A binder at this site had to cope with mixed chemistry: small hydrophobic side chains on a stretch of β-strands, and beside them loops carrying methionines, cysteines, exposed backbone and charges of both signs. The target was a TonB C-terminal domain-containing protein from an unclassified Sphingomonas, and the binder was a nanobody.

Target sequence: MICSMIAPALLAAACAELPPQPVTAGVRLHHWTRTGPLRLRADKVVEDSRCPMNARCIHAGRAIVRVTIRDGRKPRSLDLTLGEPARVGGWTVTLVAVSPEKMAGQQRPPAPYRFAFQVSR

Starting nanobody: QVQLVESGGGLVQAGGSLRLSCAASGRLPILLAMGWFRQAPGKEREFVAVVHAVDDSTDYAHSVKGRFTISRDNAKNTVYLQMNSLKPEDTAVYYCAVRQGYYGSGRRPYWGQGTQVTVSS

Computed backbone of the complex, before any changes:
Amino acid sequence: MICSMIAPALLAAACAELPPQPVTAGVRLHHWTRTGPLRLRADKVVEDSRCPMNARCIHAGRAIVRVTIRDGRKPRSLDLTLGEPARVGGWTVTLVAVSPEKMAGQQRPPAPYRFAFQVSR
Amino acid sequence: QVQLVESGGGLVQAGGSLRLSCAASGRLPILLAMGWFRQAPGKEREFVAVVHAVDDSTDYAHSVKGRFTISRDNAKNTVYLQMNSLKPEDTAVYYCAVRQGYYGSGRRPYWGQGTQVTVSS
Repeated sequence: MICSMIAPALLAAACAELPPQPVTAGVRLHHWTRTGPLRLRADKVVEDSRCPMNARCIHAGRAIVRVTIRDGRKPRSLDLTLGEPARVGGWTVTLVAVSPEKMAGQQRPPAPYRFAFQVSR
Repeated sequence: QVQLVESGGGLVQAGGSLRLSCAASGRLPILLAMGWFRQAPGKEREFVAVVHAVDDSTDYAHSVKGRFTISRDNAKNTVYLQMNSLKPEDTAVYYCAVRQGYYGSGRRPYWGQGTQVTVSS
């Protein structure tokens, strides 16, 4: 309860939640997708050392995905780390999910990789 | 802390059905994934099913595809596992697990206490 009795200015909505930023989910490797104002292609999973859902880990690990981003001009290649925002041409691009979850002891993967990206100013 | 309470286990004849529930409560940060795992006596805990909160996409172990369905109820912070066409090989303790937000790392998952499912031939 933080918004009570804040200054009487016309900014009463200062405590209101902003609209959710656009999220593009279900993105497959090697497929172009539109993510907000950007076109994005996931090229490679550079690292997937996330702690599996069925394991205990000393380190949390990470997931790193190489992407190509096009904003109407020259394409740019960069590595996005899950949960870490990156600046691209006046935009912030964040890899916000990597599916499926990592599982220890699987003999075969349950499904192909799918990614979710968020673009914000 | 997140607290997880599983329910819905029991004894059922082969070919029957059960529906498991897992309610998440306590301090509920962003939940990125909710899933089910199972462990039979003398075996390792194995993956069953997971739902990803960002887009409700699901993944299943090969052994349960077509028979089990994972779903969630956002209003109740509850994940369900509908188990149809049960086989004696499905006999196990079923555990609920959740993974919290990815800010700064892939956090280790939290686990419930488990609920027994026994399928008689």

Every structure and outcome here was computed, so each verdict on binding is a prediction from a modelled interface, not a measurement. At each step a script changed the incumbent, the best design so far. Numbering runs sequentially along each chain rather than by an antibody scheme, and residues belong to the nanobody unless marked as the target's.

## Step 1: D55N/Y103L/R108G

In the starting design, D55 in CDR2 rested against target A25. In CDR3, Y103 grazed target G83 and R108 hydrogen-bonded to the backbone of target C57. The variant scored far below the start and could not be placed reliably on the target. Glycine has no side chain to supply that hydrogen bond, which may have contributed.

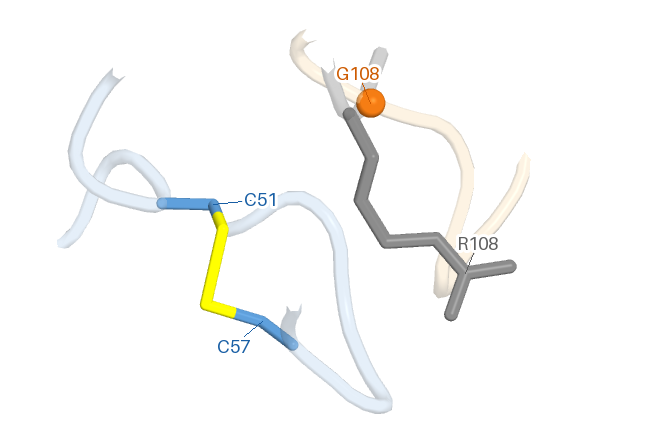
R108G near target C51 and C57, with the old side chain gray, the new residue orange and the target blue. Throughout, dashed lines are the polar contacts of just the one model drawn; some don't hold up in repeat predictions, and the text doesn't count them.

## Step 2: H52Y/V54M/G106E

H52 lay against target S99 and P100 and hydrogen-bonded to the backbone of target E101. Nearby, V54 covered target A97 and A116, while G106 in CDR3 skimmed target A60 and G61. The modelled interface deteriorated sharply. No dependable pose emerged, though two larger side chains could plausibly have crowded CDR2 against the strands.

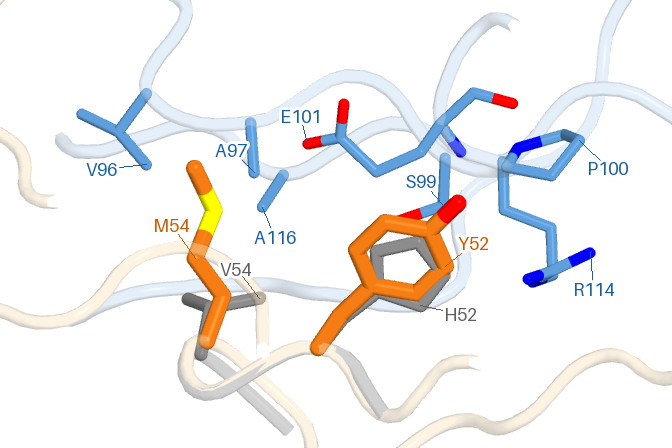
V54M and H52Y, laid onto the earlier pose, near target A97, S99, P100, E101 and A116.

## Step 3: V50M/D59I/S105Y

V50 touched target M53 and M103, D59 met target P110 and formed a salt bridge with target R114, and S105 brushed target A60. By the score, the variant was inferior. Its placement was uncertain, but isoleucine could not have kept the salt bridge, one possible cost.

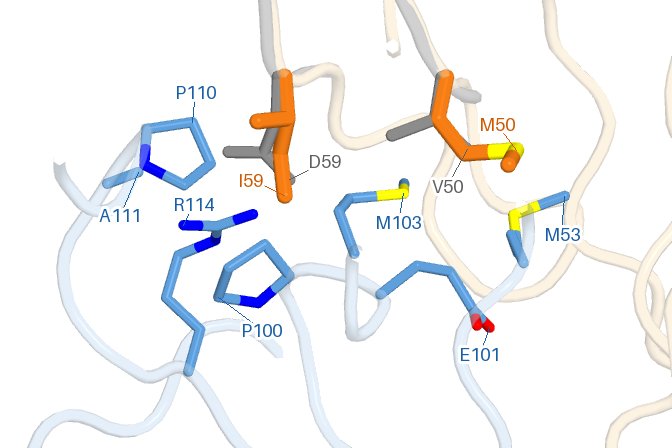
D59I and V50M, laid onto the earlier pose, near target M53, M103, P110 and R114.

## Step 4: V50G/D55G/Y102L

Glycine replaced both V50, beside target M53 and M103, and D55, beside target A25. Y102 had only faint contact with target L82, G83 and V96. This design scored below the incumbent, without a trustworthy pose. Two glycines may have removed packing and loosened CDR2.

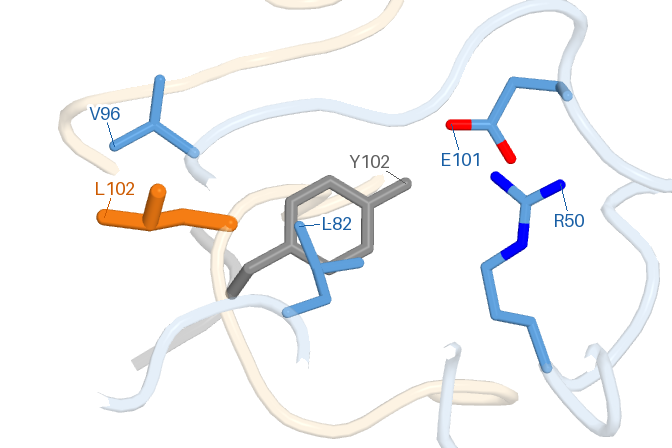
Y102L, laid onto the earlier pose, near target R50, L82, V96 and E101.

## Step 5: H52Y/R99P/P109L

Along with H52, at target S99 to E101, two CDR3 residues changed. R99 had formed a salt bridge with target E101 and a hydrogen bond to the backbone of target C51, and P109 had leaned on target M53. The result was far inferior by the score, and its pose was unresolved. Proline could make neither of arginine's polar interactions, a likely part of the loss.

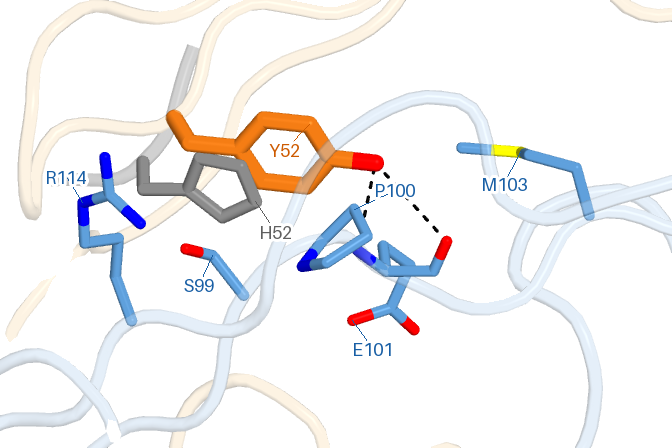
H52Y beside target S99, P100 and E101.

## Step 6: H52Y/D59G

This pair replaced the histidine bonded to the backbone of target E101 and the aspartate paired with target R114. It scored far below the starting design and gave no reliable pose. Every variant containing H52Y had fallen steeply, suggesting that tyrosine fitted poorly, although it was never tested alone.

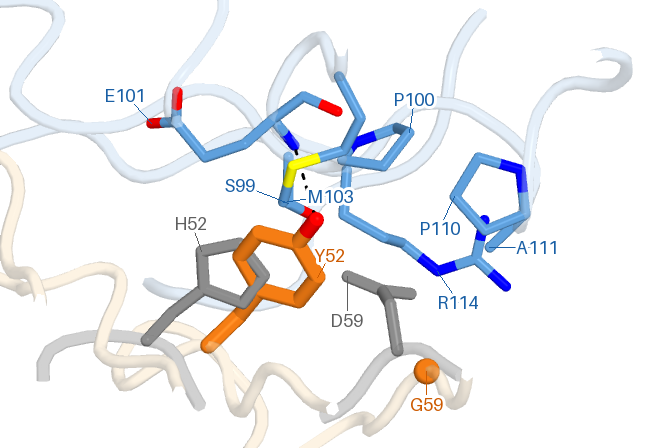
H52Y and D59G near target S99, P100, E101, P110 and R114.

## Step 7: S57I/G106V

S57 in CDR2 only just reached target S99 and R114, as G106 did target A60 and G61. The modelled interface improved, and both changes were carried forward.

I57 now lay along target R114, and V106 met target L82. D59 switched its salt bridge from target R114 to target R108, while the nanobody's own R108 settled against target H59 and A60. Hydrophobic packing at two underused positions probably outweighed CDR2's lost contacts with target A25 and A116.

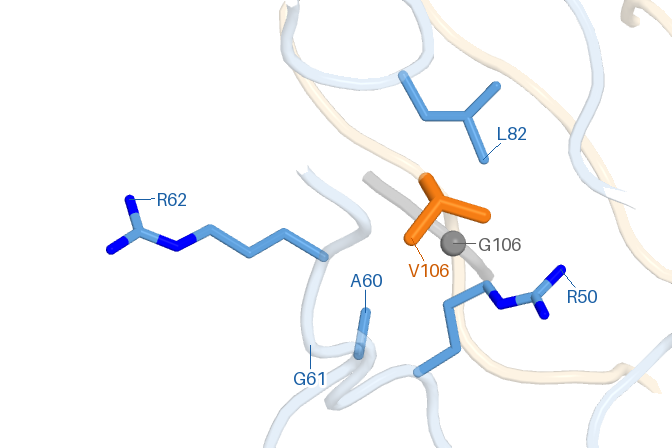
G106V among target R50, A60, G61, R62 and L82.

## Step 8: G35V/Y103P/R108K

G35 in CDR1 had marginal contact with target M53, as did Y103 with target G83, and R108 rested on target H59 and A60. The variant scored above the incumbent and replaced it.

V35 engaged target M53 and M103, taking over contacts from F37. K108 hydrogen-bonded to the backbone of target C57 and I58 and lay along target I58, H59 and A60. P103 made no lasting contact. Valine suits greasy methionines and lysine can donate to backbone carbonyls, so either or both may have helped.

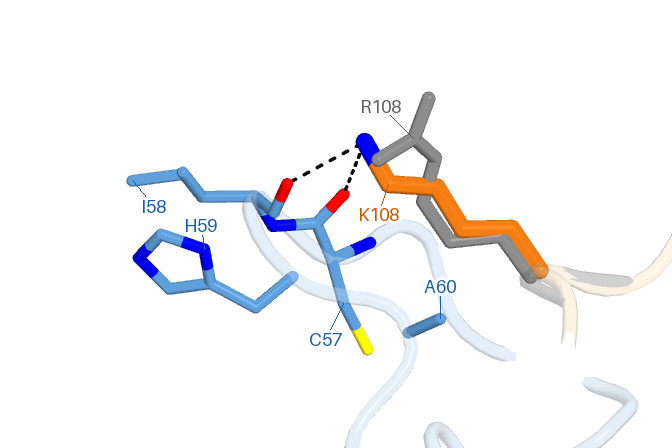
R108K beside target C57, I58, H59 and A60.

## Step 9: A33V/V54I

Both side chains grew: A33 in CDR1 had touched target E101, and V54 had covered target A25, A97 and A116. The score fell far below the incumbent's. V33 still met target E101, but I54 only skimmed target V23, V96 and A97, and framework R45 lost its backbone hydrogen bond to target N54. The added bulk may have disturbed the fit, with neither change separately to blame.

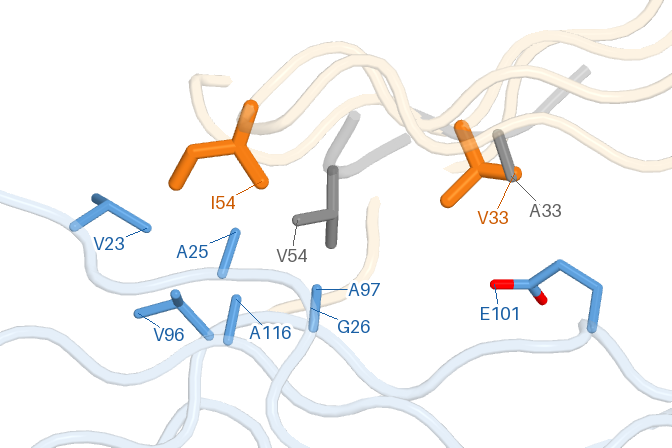
V54I and A33V near target V23, A25, A97, E101 and A116.

## Step 10: A33V/H52N/P109T

In the incumbent, A33 sat against target E101, H52 against target S99 and P100, and P109 against target C51 and M53. The modelled interface deteriorated greatly. In a shifted pose, V33 reached target M53 as well, but N52 made only glancing contacts and T109 no steady ones. Losing two closely fitted rings was a plausible cause.

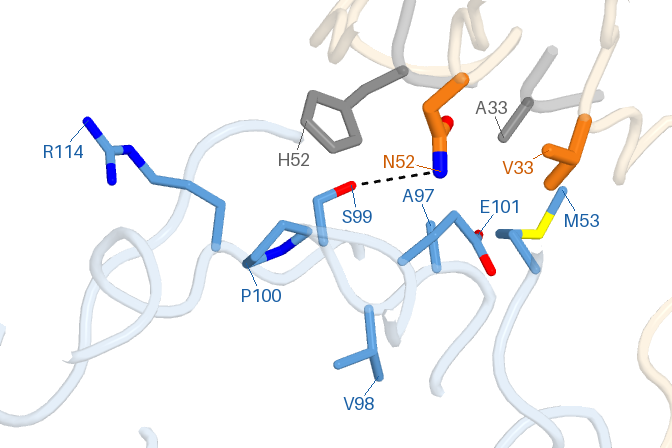
H52N and A33V near target M53, S99, P100 and E101.

## Step 11: H52N/K108E

H52, on target S99 and P100, became asparagine, and K108, bonded to the backbone of target C57 and I58, had its charge reversed. By the score, the design was far inferior.

The pose shifted, leaving N52 loosely engaged. E108 formed a salt bridge with target R56 and bonded to the backbone of target C57, but gave up target I58, H59 and A60. A new charge pair apparently could not repay the wider losses.

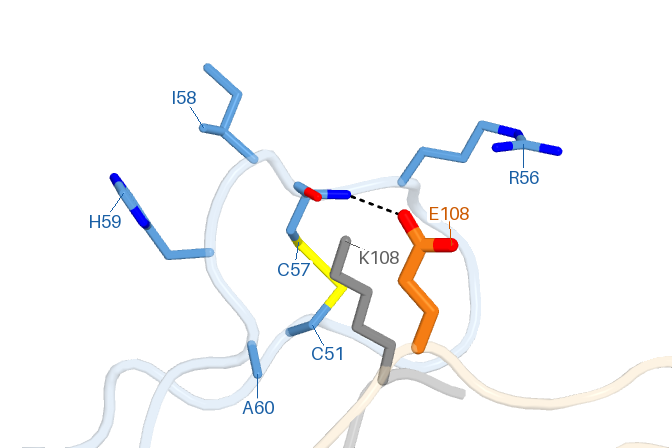
K108E beside target R56, C57, I58, H59 and A60.

## Step 12: L31I/K108E

Here the reversal at K108, along target C57 to A60, came with a change at L31, a CDR1 residue that grazed target V96. The variant scored far below the incumbent. The pose moved, I31 had no stable partner, and E108 touched target R56 while keeping only the backbone bond to target C57. Charged glutamate cannot donate hydrogen bonds as lysine does, which probably suited this loop less well.

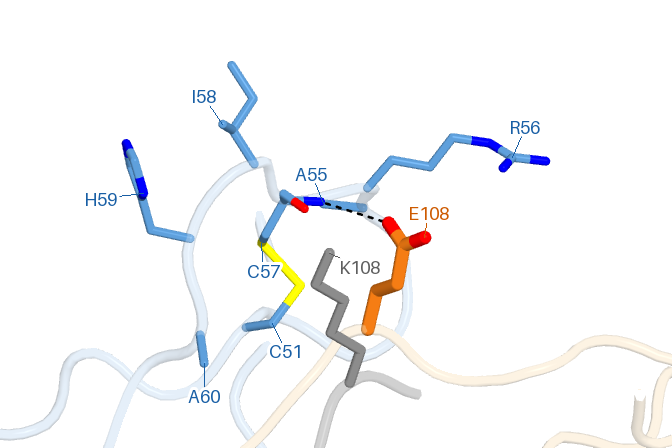
K108E near target C51 and the stretch from A55 to A60.

## Step 13: V54S/R99Y/V106E

V54 had covered target A25, A97 and A116, and V106 target A60 and L82. R99 had touched target M53 and bonded to target C51 and E101, though close to the like charge of target R50. A large deterioration of the modelled interface followed.

The nanobody took a different pose, with S54 hydrogen-bonded to target S99, Y99 against target M53 and E106 disengaged. Any relief from repulsion was presumably outweighed by losing the salt bridge and hydrophobic contacts.

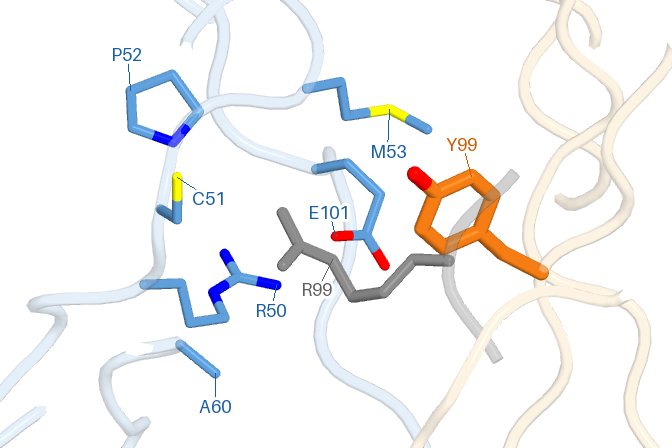
R99Y among target R50, C51, M53 and E101.

## Step 14: L31I/K108E/P109T

L31 lightly touched target V96, K108 followed target C57 to A60, and P109 rested on target C51 and M53. This combination scored below the incumbent. In the shifted pose, neither I31 nor E108 held a steady contact, while T109 touched target M53 and hydrogen-bonded to its backbone. That bond may explain why the drop was smaller than in step 12, although T109 had not formed it in step 10.

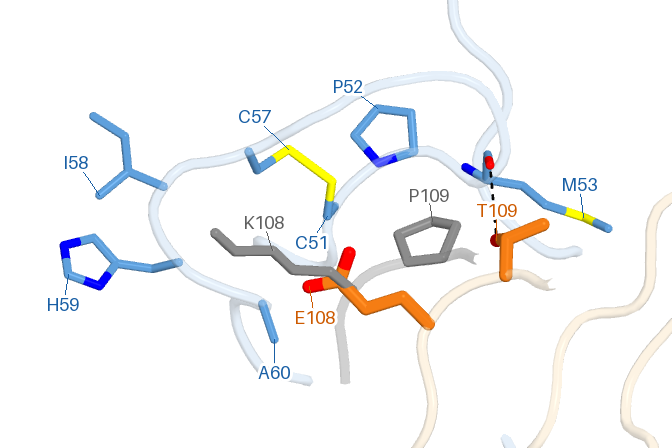
K108E and P109T near target C51, M53, C57 and I58.

## Step 15: A97M/G104H/P109M

Three compact CDR3 residues were enlarged. A97 had brushed target M53, G104 had brushed target G83, and P109 had fitted against target C51 and M53. The design proved far inferior by the score. M97 gained packing with target M53, but the pose shifted, and H104 and M109 merely grazed target A60 and A55, respectively. There may have been too little room for so much bulk.

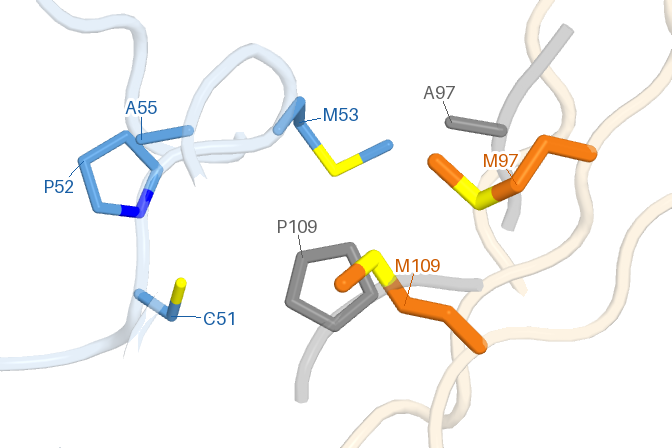
P109M and A97M near target C51, P52, M53 and A55.

## Step 16: V35G/D55G/V106G

Glycine replaced V35, on target M53 and M103, V106, on target A60 and L82, and D55, at the fringe of target G26 and R114. The modelled interface deteriorated steeply. The pose shifted, G35 and G106 kept only faint contacts, and G55 had no steady one. F37 returned to the target's methionines without rescuing the design, consistent with the valines having supplied useful packing.

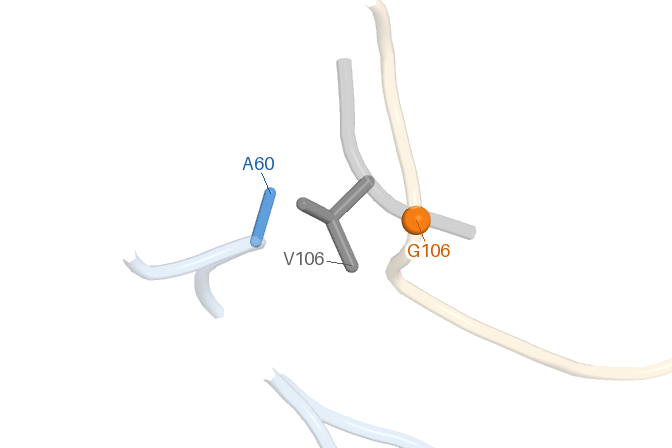
V106G near target A60, with the old binder laid onto the new pose.

## Step 17: I57W/P109W

By now I57 touched target R114 only lightly, while P109 remained against target C51 and M53. With tryptophan at both, the variant scored far below the incumbent. No credible pose was found, so crowding by the large rings remained a guess.

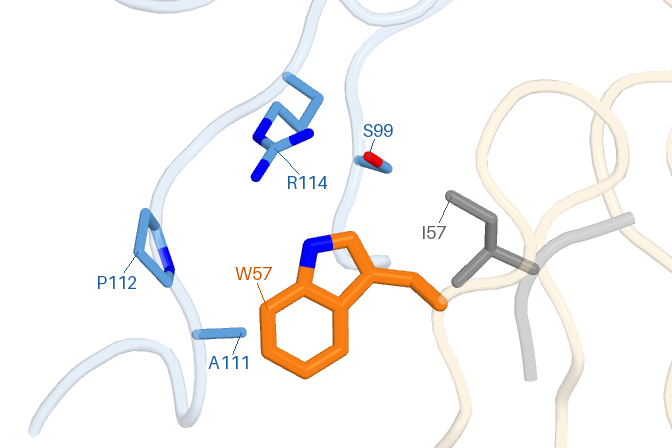
I57W near target S99, A111, P112 and R114.

## Step 18: L31I/V54I/G101I

L31 skimmed target V96, V54 covered target A25, A97 and A116, and G101 in CDR3 had no consistent contact. The variant was superior by the score and became the incumbent.

I101 reached target L82, G83 and V96, while Y102 withdrew from target T94 and V96. I54 kept target A25 and A97, I31 made no steady contact, and H52 regained its bond to the backbone of target E101. Filling the hydrophobic patch with I101 seemed the likeliest benefit, since L31I and V54I had also appeared in losing variants, but no variant isolated it.

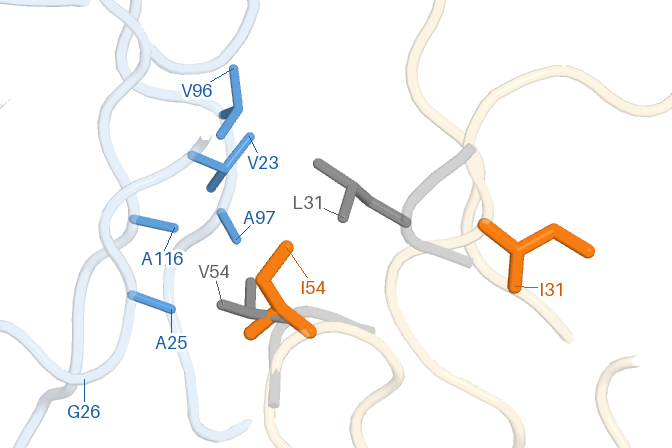
V54I and L31I near target A25, V96, A97 and A116.

## What the target asked of a binder

The best design came from step 18 and combined S57I/G106V, G35V/Y103P/R108K and L31I/V54I/G101I. It scored far above the start, with a confidently predicted interface.

Final nanobody: QVQLVESGGGLVQAGGSLRLSCAASGRLPIILAMVWFRQAPGKEREFVAVVHAIDDITDYAHSVKGRFTISRDNAKNTVYLQMNSLKPEDTAVYYCAVRQIYPGSVRKPYWGQGTQVTVSS

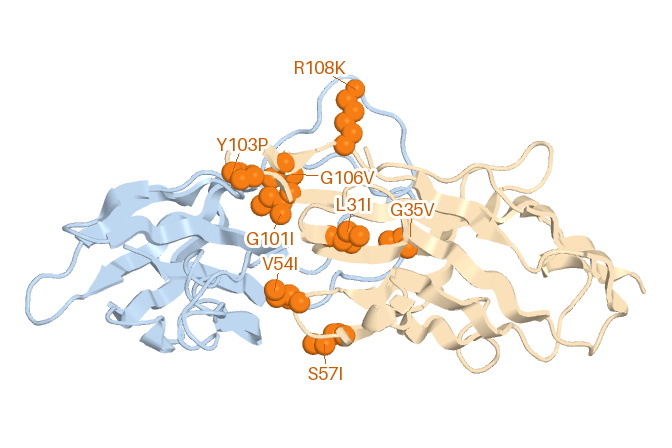
The final complex, with the target pale blue, the nanobody pale orange and side chains that differ from the start as orange spheres.

Because changes came in groups, the preferences at single positions are inferences. The predictions favored branched, medium-sized hydrophobic residues where glycine or serine had made little contact: V35 against target M53 and M103, I101 and V106 around target L82, and I57 along target R114. Valine or isoleucine at position 54 could cover target A25 and A97, depending on the accompanying changes.

They also favored hydrogen-bond donors facing the target's loop backbone: H52 at target E101, K108 at target C57 and I58, and R99 at target C51, with its salt bridge to target E101. Compact P109 and framework residues F37, R45 and W111 surrounded the target's M53 loop, while acidic D55 and D59 paired with target R114 and R108.

The predictions argued against combinations that replaced H52, R99 or P109, enlarged A33, put glutamate at 106 or 108, cut contacting side chains back to glycine, or introduced bulky methionines and aromatics. The favored designs kept their backbone hydrogen-bond donors and added modest hydrophobic packing around them.